The target was a STAS-like domain-containing protein from Gammaproteobacteria.

Target sequence: MKTRNKATVIINIGKDYSAIPFGRYRTDSKFSAEKFRDDVLIPALEKYDTVVIELDDVRMSYGSSFLEETFGGLIRRGFSAKDILRKIKVETELDDYRTEIKNYIDRAEKSVAH

Starting nanobody sequence, numbered sequentially along the chain: QVQLQESGGGLVQAGGSLRLSCAVSGSISNLESMDWYRQAPGKQRELVASLYSSGGTNYADSVKGRFTITRDNAKNTVYLQMNSLKPEDTAVYYCHAEVTRIGPFRILIDYWGQGTQVTVSS

A model of the two together, with the target as the first chain:
Amino acid sequence: MKTRNKATVIINIGKDYSAIPFGRYRTDSKFSAEKFRDDVLIPALEKYDTVVIELDDVRMSYGSSFLEETFGGLIRRGFSAKDILRKIKVETELDDYRTEIKNYIDRAEKSVAH
Amino acid sequence: QVQLQESGGGLVQAGGSLRLSCAVSGSISNLESMDWYRQAPGKQRELVASLYSSGGTNYADSVKGRFTITRDNAKNTVYLQMNSLKPEDTAVYYCHAEVTRIGPFRILIDYWGQGTQVTVSS
């Protein structure tokens, strides 16, 4: 009898990528949003059913450019907002980041539609 | 890869008892929990009992004192002993396992059995 399964990957930005992530593009920082999105996040979205992103173990505040390029930038790379919001779960004690990220995704989708 | 197969379901009169079994096959490392869920027609699937790798247990309020989850490590099998059964316990019962795989990232894998029907007649 066949067993159904789902696979969730948990990516802790602070522990698994950088304790000091910042900048939008690879040219801005060694640990930029563009690098995280393209080298870590998109491959995870392609391989797993759900991607949990843990935000709270960094040593600095996330900049708006980092969050917008990471999550809003998925829209520009061809992901739908529906699939992003369904597949990505942002874990943080700071609700403002969760709201900010959803806003970036929604705004990027409206921009592509135009 | 983990595979789960439930057995032991059936028809039982109210007040009776039934023991469900979940045979676990495949290599199990980093098991987080083994759980039983149930789903009655027209209702959402609900957690009934959990057995954590720590040995701790948790039960839904509706089954506390009547249901017991146990594990036989030698047989690689998890049981749900259901006593004092009520018609509202009628549902399809599902075995569930949560397994962690360690790599560059932490991966949680949820395995589900196909379910076994429990019907409690009044």

All structures and binding outcomes described here were computed rather than measured.

The replacement p.Arg106Ser was predicted to weaken binding greatly. In the starting design, Arg106 of the binder's CDR3 made a backbone-to-backbone hydrogen bond with target Ile10, lay against that residue and formed a salt bridge with target Glu54. With serine, no reliable bound arrangement emerged, perhaps because it had neither the reach nor the charge of arginine. The starting design remained the template.

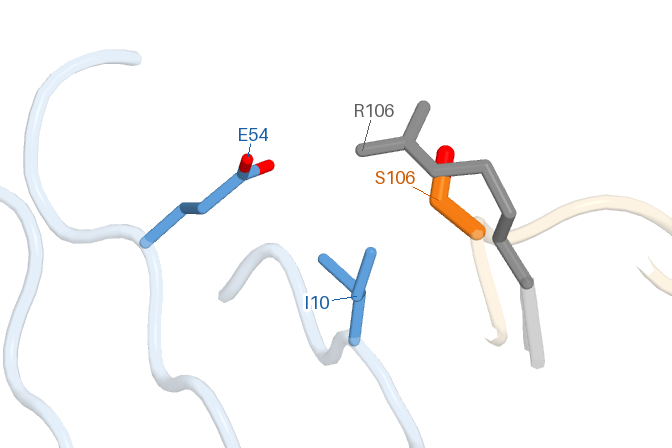
The replacement p.Arg106Ser is overlaid on the earlier pose near target Ile10 and Glu54, with the old side chain gray, the new one orange and target residues blue. Throughout, dashed lines are the polar contacts of just the one model drawn; the text follows the consensus of the predictions, so the two can differ.

Against the template, p.Ile28Phe came out ahead in predicted binding. Neither isoleucine nor phenylalanine at this CDR1 position touched the target consistently, so the contacts did not explain the gain. The variant became the template.

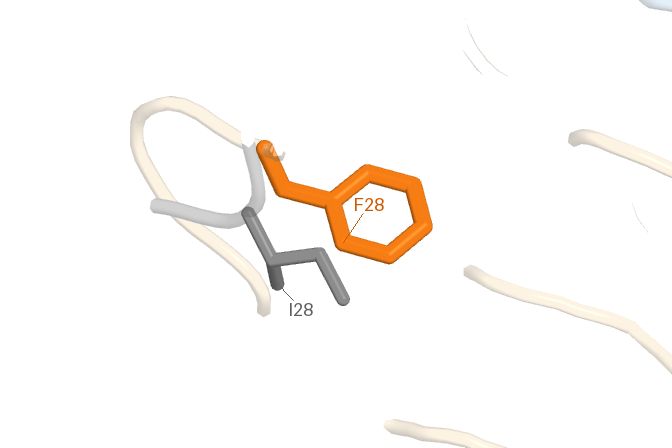
The replacement p.Ile28Phe is shown, with no target residue close enough to draw.

The binder with p.Phe105Asp/p.Arg106Gly/p.Asp110Trp was expected to bind far less avidly than the template. Its Phe105 had rested against target Val9 and Ile11 in a strand and Asp16 and Val40 in helices, while its Asp110 had paired backbones with target Lys6. The variant could not be placed reliably and was dropped. Aspartate probably suited that largely hydrophobic patch poorly, but the loss of Arg106 or the added bulk at 110 could also have been responsible.

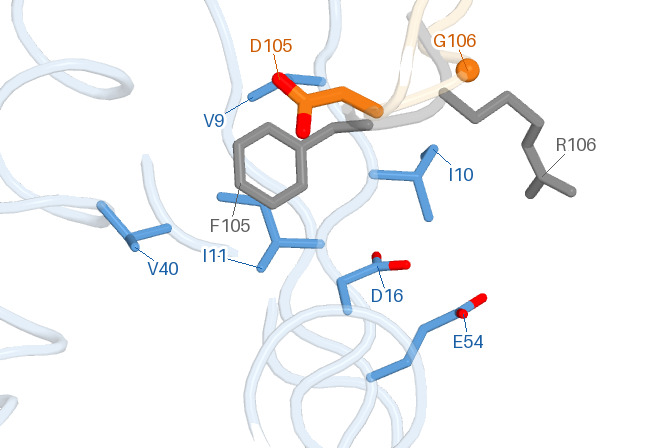
The pair p.Phe105Asp/p.Arg106Gly is overlaid on the earlier pose near target Val9, Ile10, Ile11, Asp16, Val40 and Glu54.

The pair p.Glu32Asn/p.Ile107Val was predicted to strengthen binding. Binder position 32, in CDR1, had no stable contact before or after. In CDR3, valine leaned on target Val9 and Tyr48 just as isoleucine had, keeping a branched hydrophobic side chain against those residues. The contacts did not reveal which replacement helped, and both were carried forward.

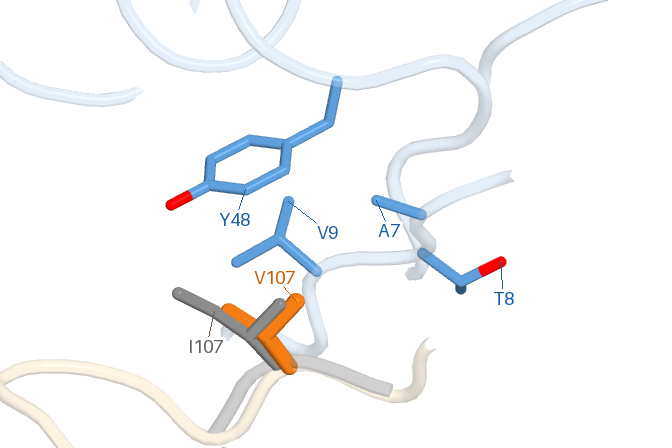
The replacement p.Ile107Val is shown with target Ala7, Thr8, Val9 and Tyr48.

The set p.Ser29Asp/p.Met34Thr/p.Pro104Arg outperformed the template in predicted binding. The two CDR1 positions remained without steady target contacts. In CDR3, Pro104 had only grazed target Asp16, and arginine grazed both Asp16 and Val40. A positive charge near the aspartate may have helped, although no salt bridge was seen and the replacement was not tested alone.

Elsewhere, binder Leu4 lost its backbone hydrogen bond to target Thr3, binder Tyr111 lost its contact with Thr3, and binder Ile109 no longer lay against target Asn5. These contacts near the target's N-terminus therefore appeared expendable in this setting. The variant became the template.

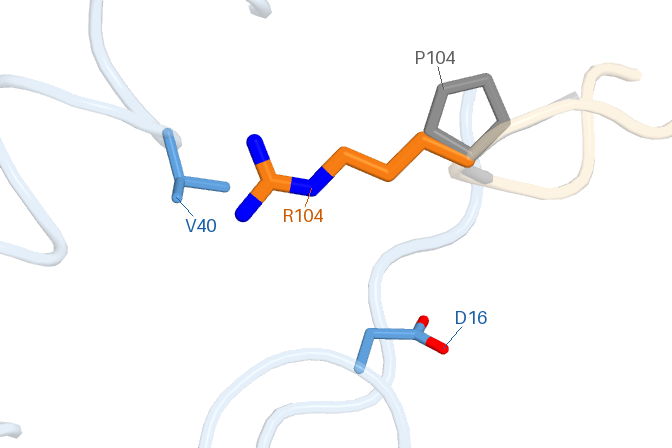
The replacement p.Pro104Arg is shown with target Asp16 and Val40.

With p.Arg106Gly, the binder was expected to bind much less avidly than the template. The modelled complex became unreliable once the arginine that had covered target Ile10 and reached Glu54 was gone. Glycine can still form backbone hydrogen bonds, so the missing side chain, and perhaps added flexibility, seemed the likely cause. The template was kept.

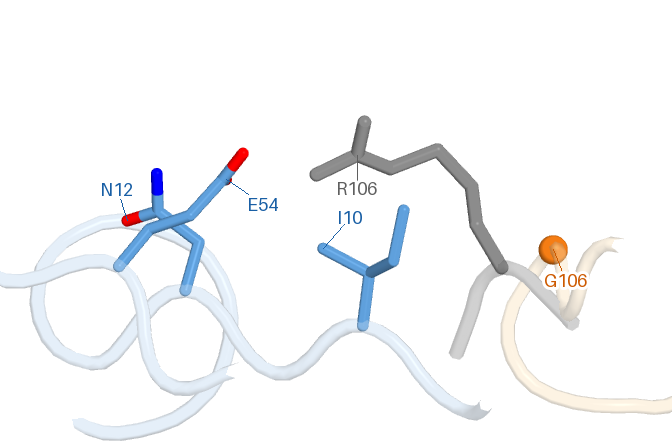
The replacement p.Arg106Gly is overlaid on the earlier pose near target Ile10, Asn12 and Glu54.

The set p.Arg104Tyr/p.Phe105Tyr/p.Arg106Ser was predicted to weaken binding sharply. It changed the binder residues facing target Val9 through Ile11, Asp16 and Val40, and gave no trustworthy bound structure. Serine at 106 had already had that effect alone, so little could be inferred about either tyrosine. None was retained.

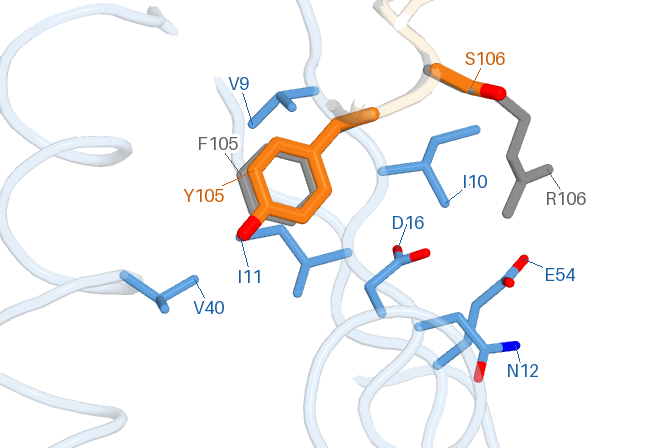
The pair p.Phe105Tyr/p.Arg106Ser is shown with target Val9, Ile10, Ile11, Asp16, Val40 and Glu54.

Compared with the template, p.Arg104Lys/p.Arg106Gly/p.Asp110Glu fell far behind in predicted binding. Lysine preserved the charge beside target Asp16, and glutamate preserved it at the position paired with target Lys6, yet the binder's placement was again uncertain. Glycine at 106 was probably enough to account for this, and the variant was set aside.

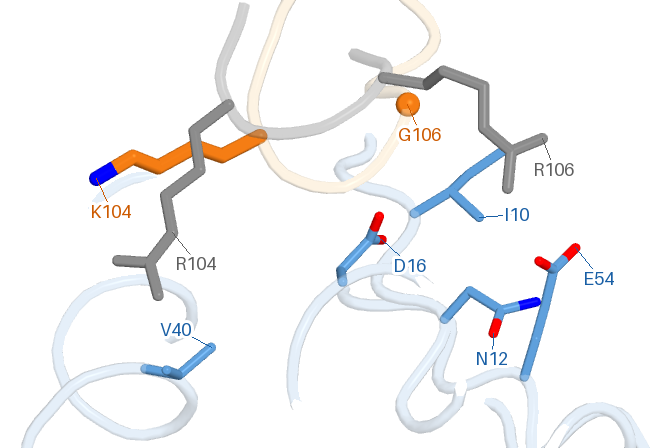
The pair p.Arg104Lys/p.Arg106Gly is overlaid on the earlier pose near target Ile10, Asp16, Val40 and Glu54.

The binder with p.Asn30Gly/p.Ser33Arg/p.Tyr52Lys was expected to bind more avidly than the template. None of these CDR1 and CDR2 positions engaged the target steadily in either form. In CDR3, however, Ile109 regained its contact with target Asn5, and Asp110 added a backbone hydrogen bond to the same residue. The replacements may have acted indirectly on how CDR3 sat, with no way to credit any one of them. This variant became the template.

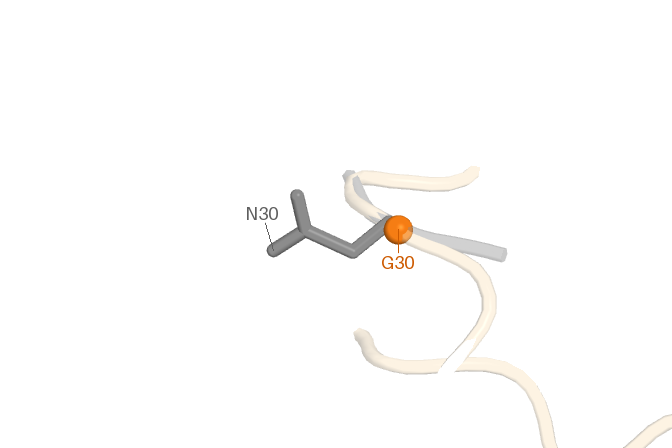
The replacement p.Asn30Gly is shown, with no target residue within drawing range.

The replacement p.Phe105Gln was predicted to weaken binding substantially. The phenylalanine ring had spanned target Val9, Ile11, Asp16 and Val40, whereas glutamine kept only Val9. A narrow, polar side chain apparently could not cover this patch as the broad nonpolar ring did. Phenylalanine was kept.

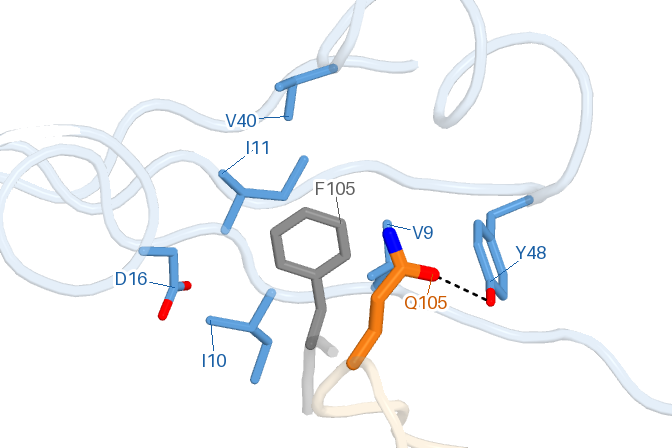
The replacement p.Phe105Gln is shown with target Val9, Ile11, Asp16, Val40 and Tyr48.

The set p.Arg104Lys/p.Asp110Tyr/p.Tyr111Glu underperformed the template in predicted binding. Binder Lys104 brushed target Asp16 but no longer Val40. Tyrosine at 110 kept the backbone pairing with target Lys6 and also lay against it, but lost the hydrogen bond to Asn5. Glutamate at 111 only skimmed target Thr3, Arg4 and Asn5, where the tyrosine had rested on Asn5. The looser hold on Asn5 was one plausible cause, and the template stayed.

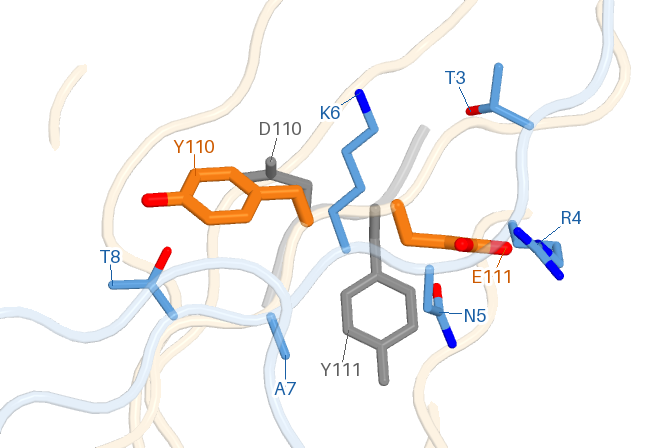
The pair p.Asp110Tyr/p.Tyr111Glu is shown with target Thr3 through Thr8.

With p.Val107Ile, the binder was expected to bind about as avidly as the template. Restoring the original isoleucine left the contacts with target Val9 and Tyr48 unchanged, so the site seemed to accept either size. This hinted that the earlier gain owed more to p.Glu32Asn, although the background had since changed. Valine was retained.

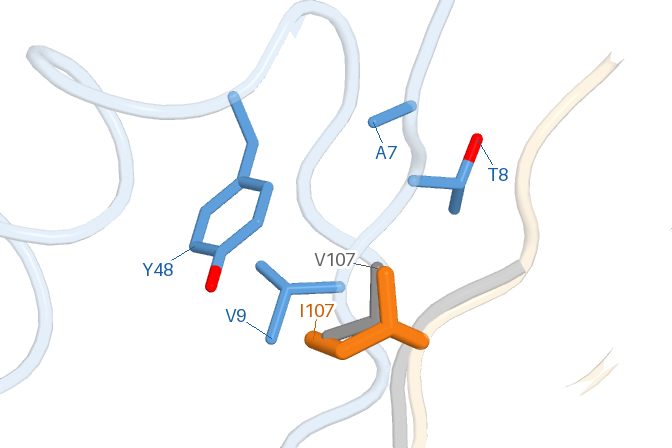
The replacement p.Val107Ile is shown with target Ala7, Thr8, Val9 and Tyr48.

The replacement p.Arg106Tyr was predicted to weaken binding. Tyrosine kept both the backbone hydrogen bond and the packing with target Ile10, and the loss was smaller than with serine or glycine, suggesting that a large side chain mattered here. The contacts did not explain arginine's remaining advantage, since its salt bridge to target Glu54 was not a steady feature of this template. Arginine stayed.

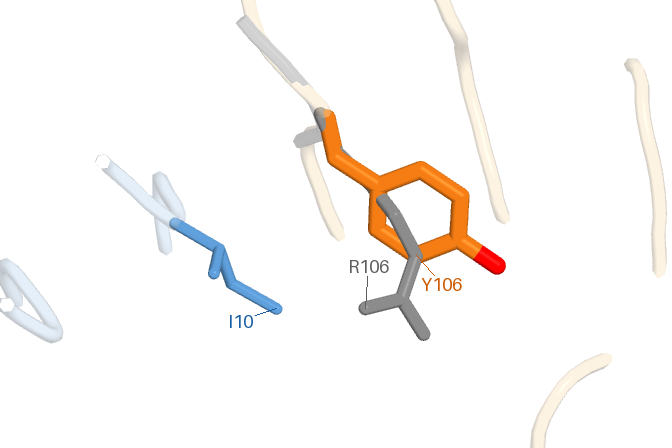
The replacement p.Arg106Tyr is shown with target Ile10.

Relative to the template, p.Phe105Tyr/p.Val107Thr/p.Leu108Gly did far worse in predicted binding. Tyrosine and threonine kept their predecessors' contacts but brought hydroxyl groups to the largely nonpolar surface around target Val9. Glycine at 108 still paired with the backbone of target Thr8 but lost leucine's contact with Ile10, and binder Asp110 lost its bond to target Asn5. Added polarity and lost packing could each have contributed. The variant was dropped.

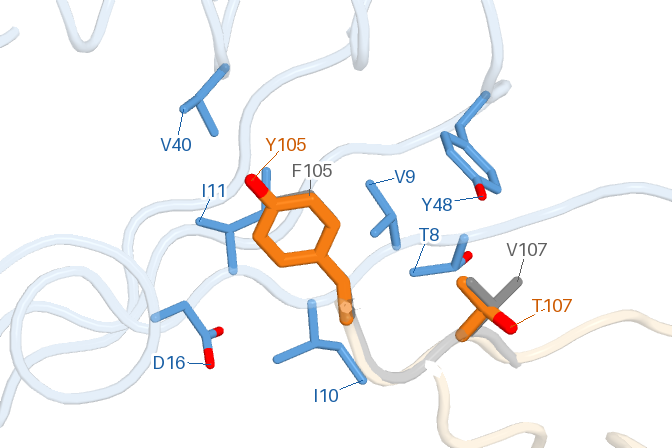
The pair p.Phe105Tyr/p.Val107Thr is shown with target Val9, Ile11, Asp16, Val40 and Tyr48.

The binder with p.Phe105Gly/p.Arg106Thr/p.Asp110Gln was expected to bind far less avidly than the template. Glycine left the phenylalanine's patch uncovered, only brushing target Ile10 and Asp16. Threonine kept the backbone bond to Ile10 without packing against it. Glutamine kept the bond to target Lys6 but not to Asn5, and binder Ile109 shifted from target Asn5 to Ala7. Backbone pairing thus appeared insufficient without the side-chain packing, and the template was unchanged.

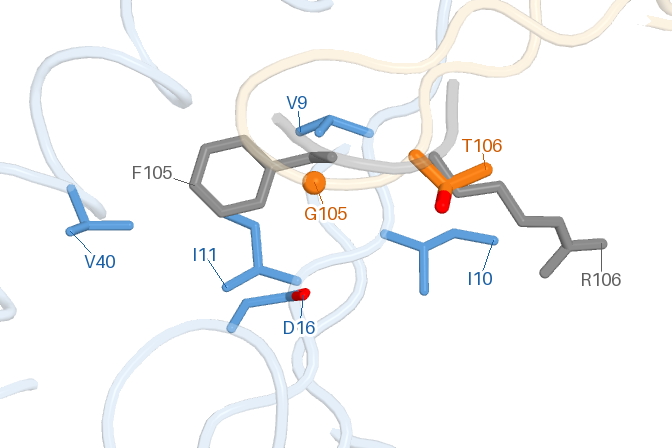
The pair p.Phe105Gly/p.Arg106Thr is shown with target Val9, Ile10, Ile11, Asp16 and Val40.

The set p.Arg104Ser/p.Ile109Met/p.Tyr111Arg was predicted to weaken binding greatly. Serine grazed only target Asp16, methionine traded packing on target Asn5 for glancing contacts with Lys6 and Ala7, and arginine still lay against Asn5. Binder Asp110 lost its bond to Asn5, while framework Trp112 gained a contact with target Thr3. A poorer fit at Asn5, or a positive charge near target Arg4 and Lys6, may have been responsible. None was carried forward.

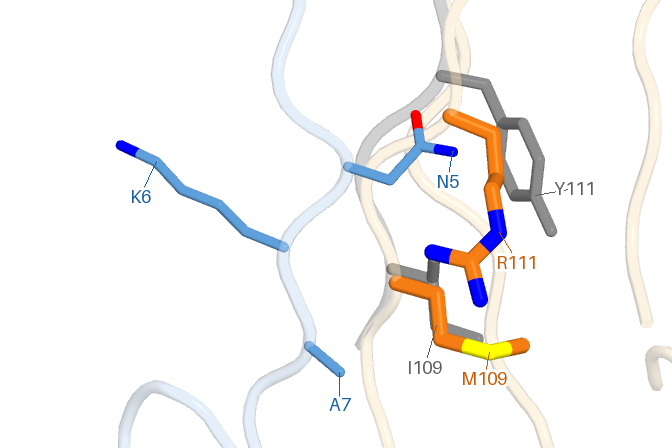
The pair p.Ile109Met/p.Tyr111Arg is shown with target Asn5, Lys6 and Ala7.

The replacement p.Gly56Ser roughly matched the template in predicted binding. This CDR2 position made no lasting target contact with either residue, consistent with a neutral change. The template was kept.

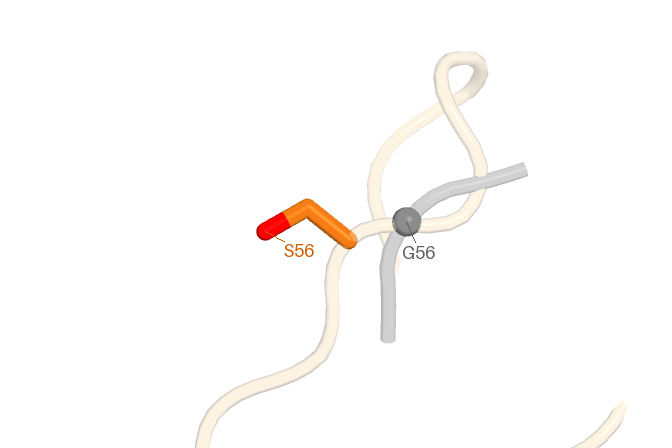
The replacement p.Gly56Ser is shown, with no target residue near enough to appear.

The best design overall carried p.Ile28Phe/p.Ser29Asp/p.Asn30Gly/p.Glu32Asn/p.Ser33Arg/p.Met34Thr/p.Tyr52Lys/p.Pro104Arg/p.Ile107Val. It was predicted to bind far better than the starting design, through a confidently modelled interface.

Final sequence: QVQLQESGGGLVQAGGSLRLSCAVSGSFDGLNRTDWYRQAPGKQRELVASLKSSGGTNYADSVKGRFTITRDNAKNTVYLQMNSLKPEDTAVYYCHAEVTRIGRFRVLIDYWGQGTQVTVSS

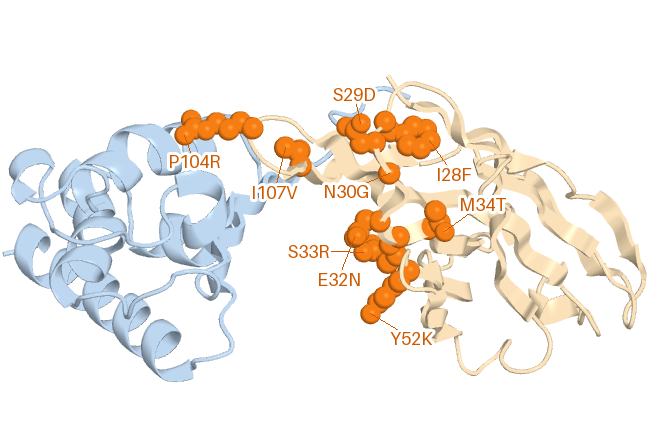
The whole final complex is shown with the target pale blue, the binder pale orange and side chains that differ from the start as orange spheres.

The predictions favored a binder whose CDR3, from 105 to 111, ran alongside target Asn5 through Ile11, pairing backbones with Lys6, Thr8 and Ile10. They favored phenylalanine at 105 for the patch of target Val9, Ile11, Asp16 and Val40, and a large side chain at 106 over Ile10, with arginine ahead of tyrosine. Valine and isoleucine served equally at 107 against target Val9 and Tyr48. On weaker evidence from combined replacements, they also favored Leu108 against target Ile10, and Ile109, Asp110 and Tyr111 around target Asn5.

The clearest changes to avoid were glutamine at 105 and glycine or serine at 106, and every variant that introduced a small or polar side chain at 105 or 108 also fared poorly. Each predicted gain left the CDR3 side chains essentially intact from 105 to 111 and included a CDR1 replacement with no steady target contact, so such positions were worth varying even though their effect remained unexplained.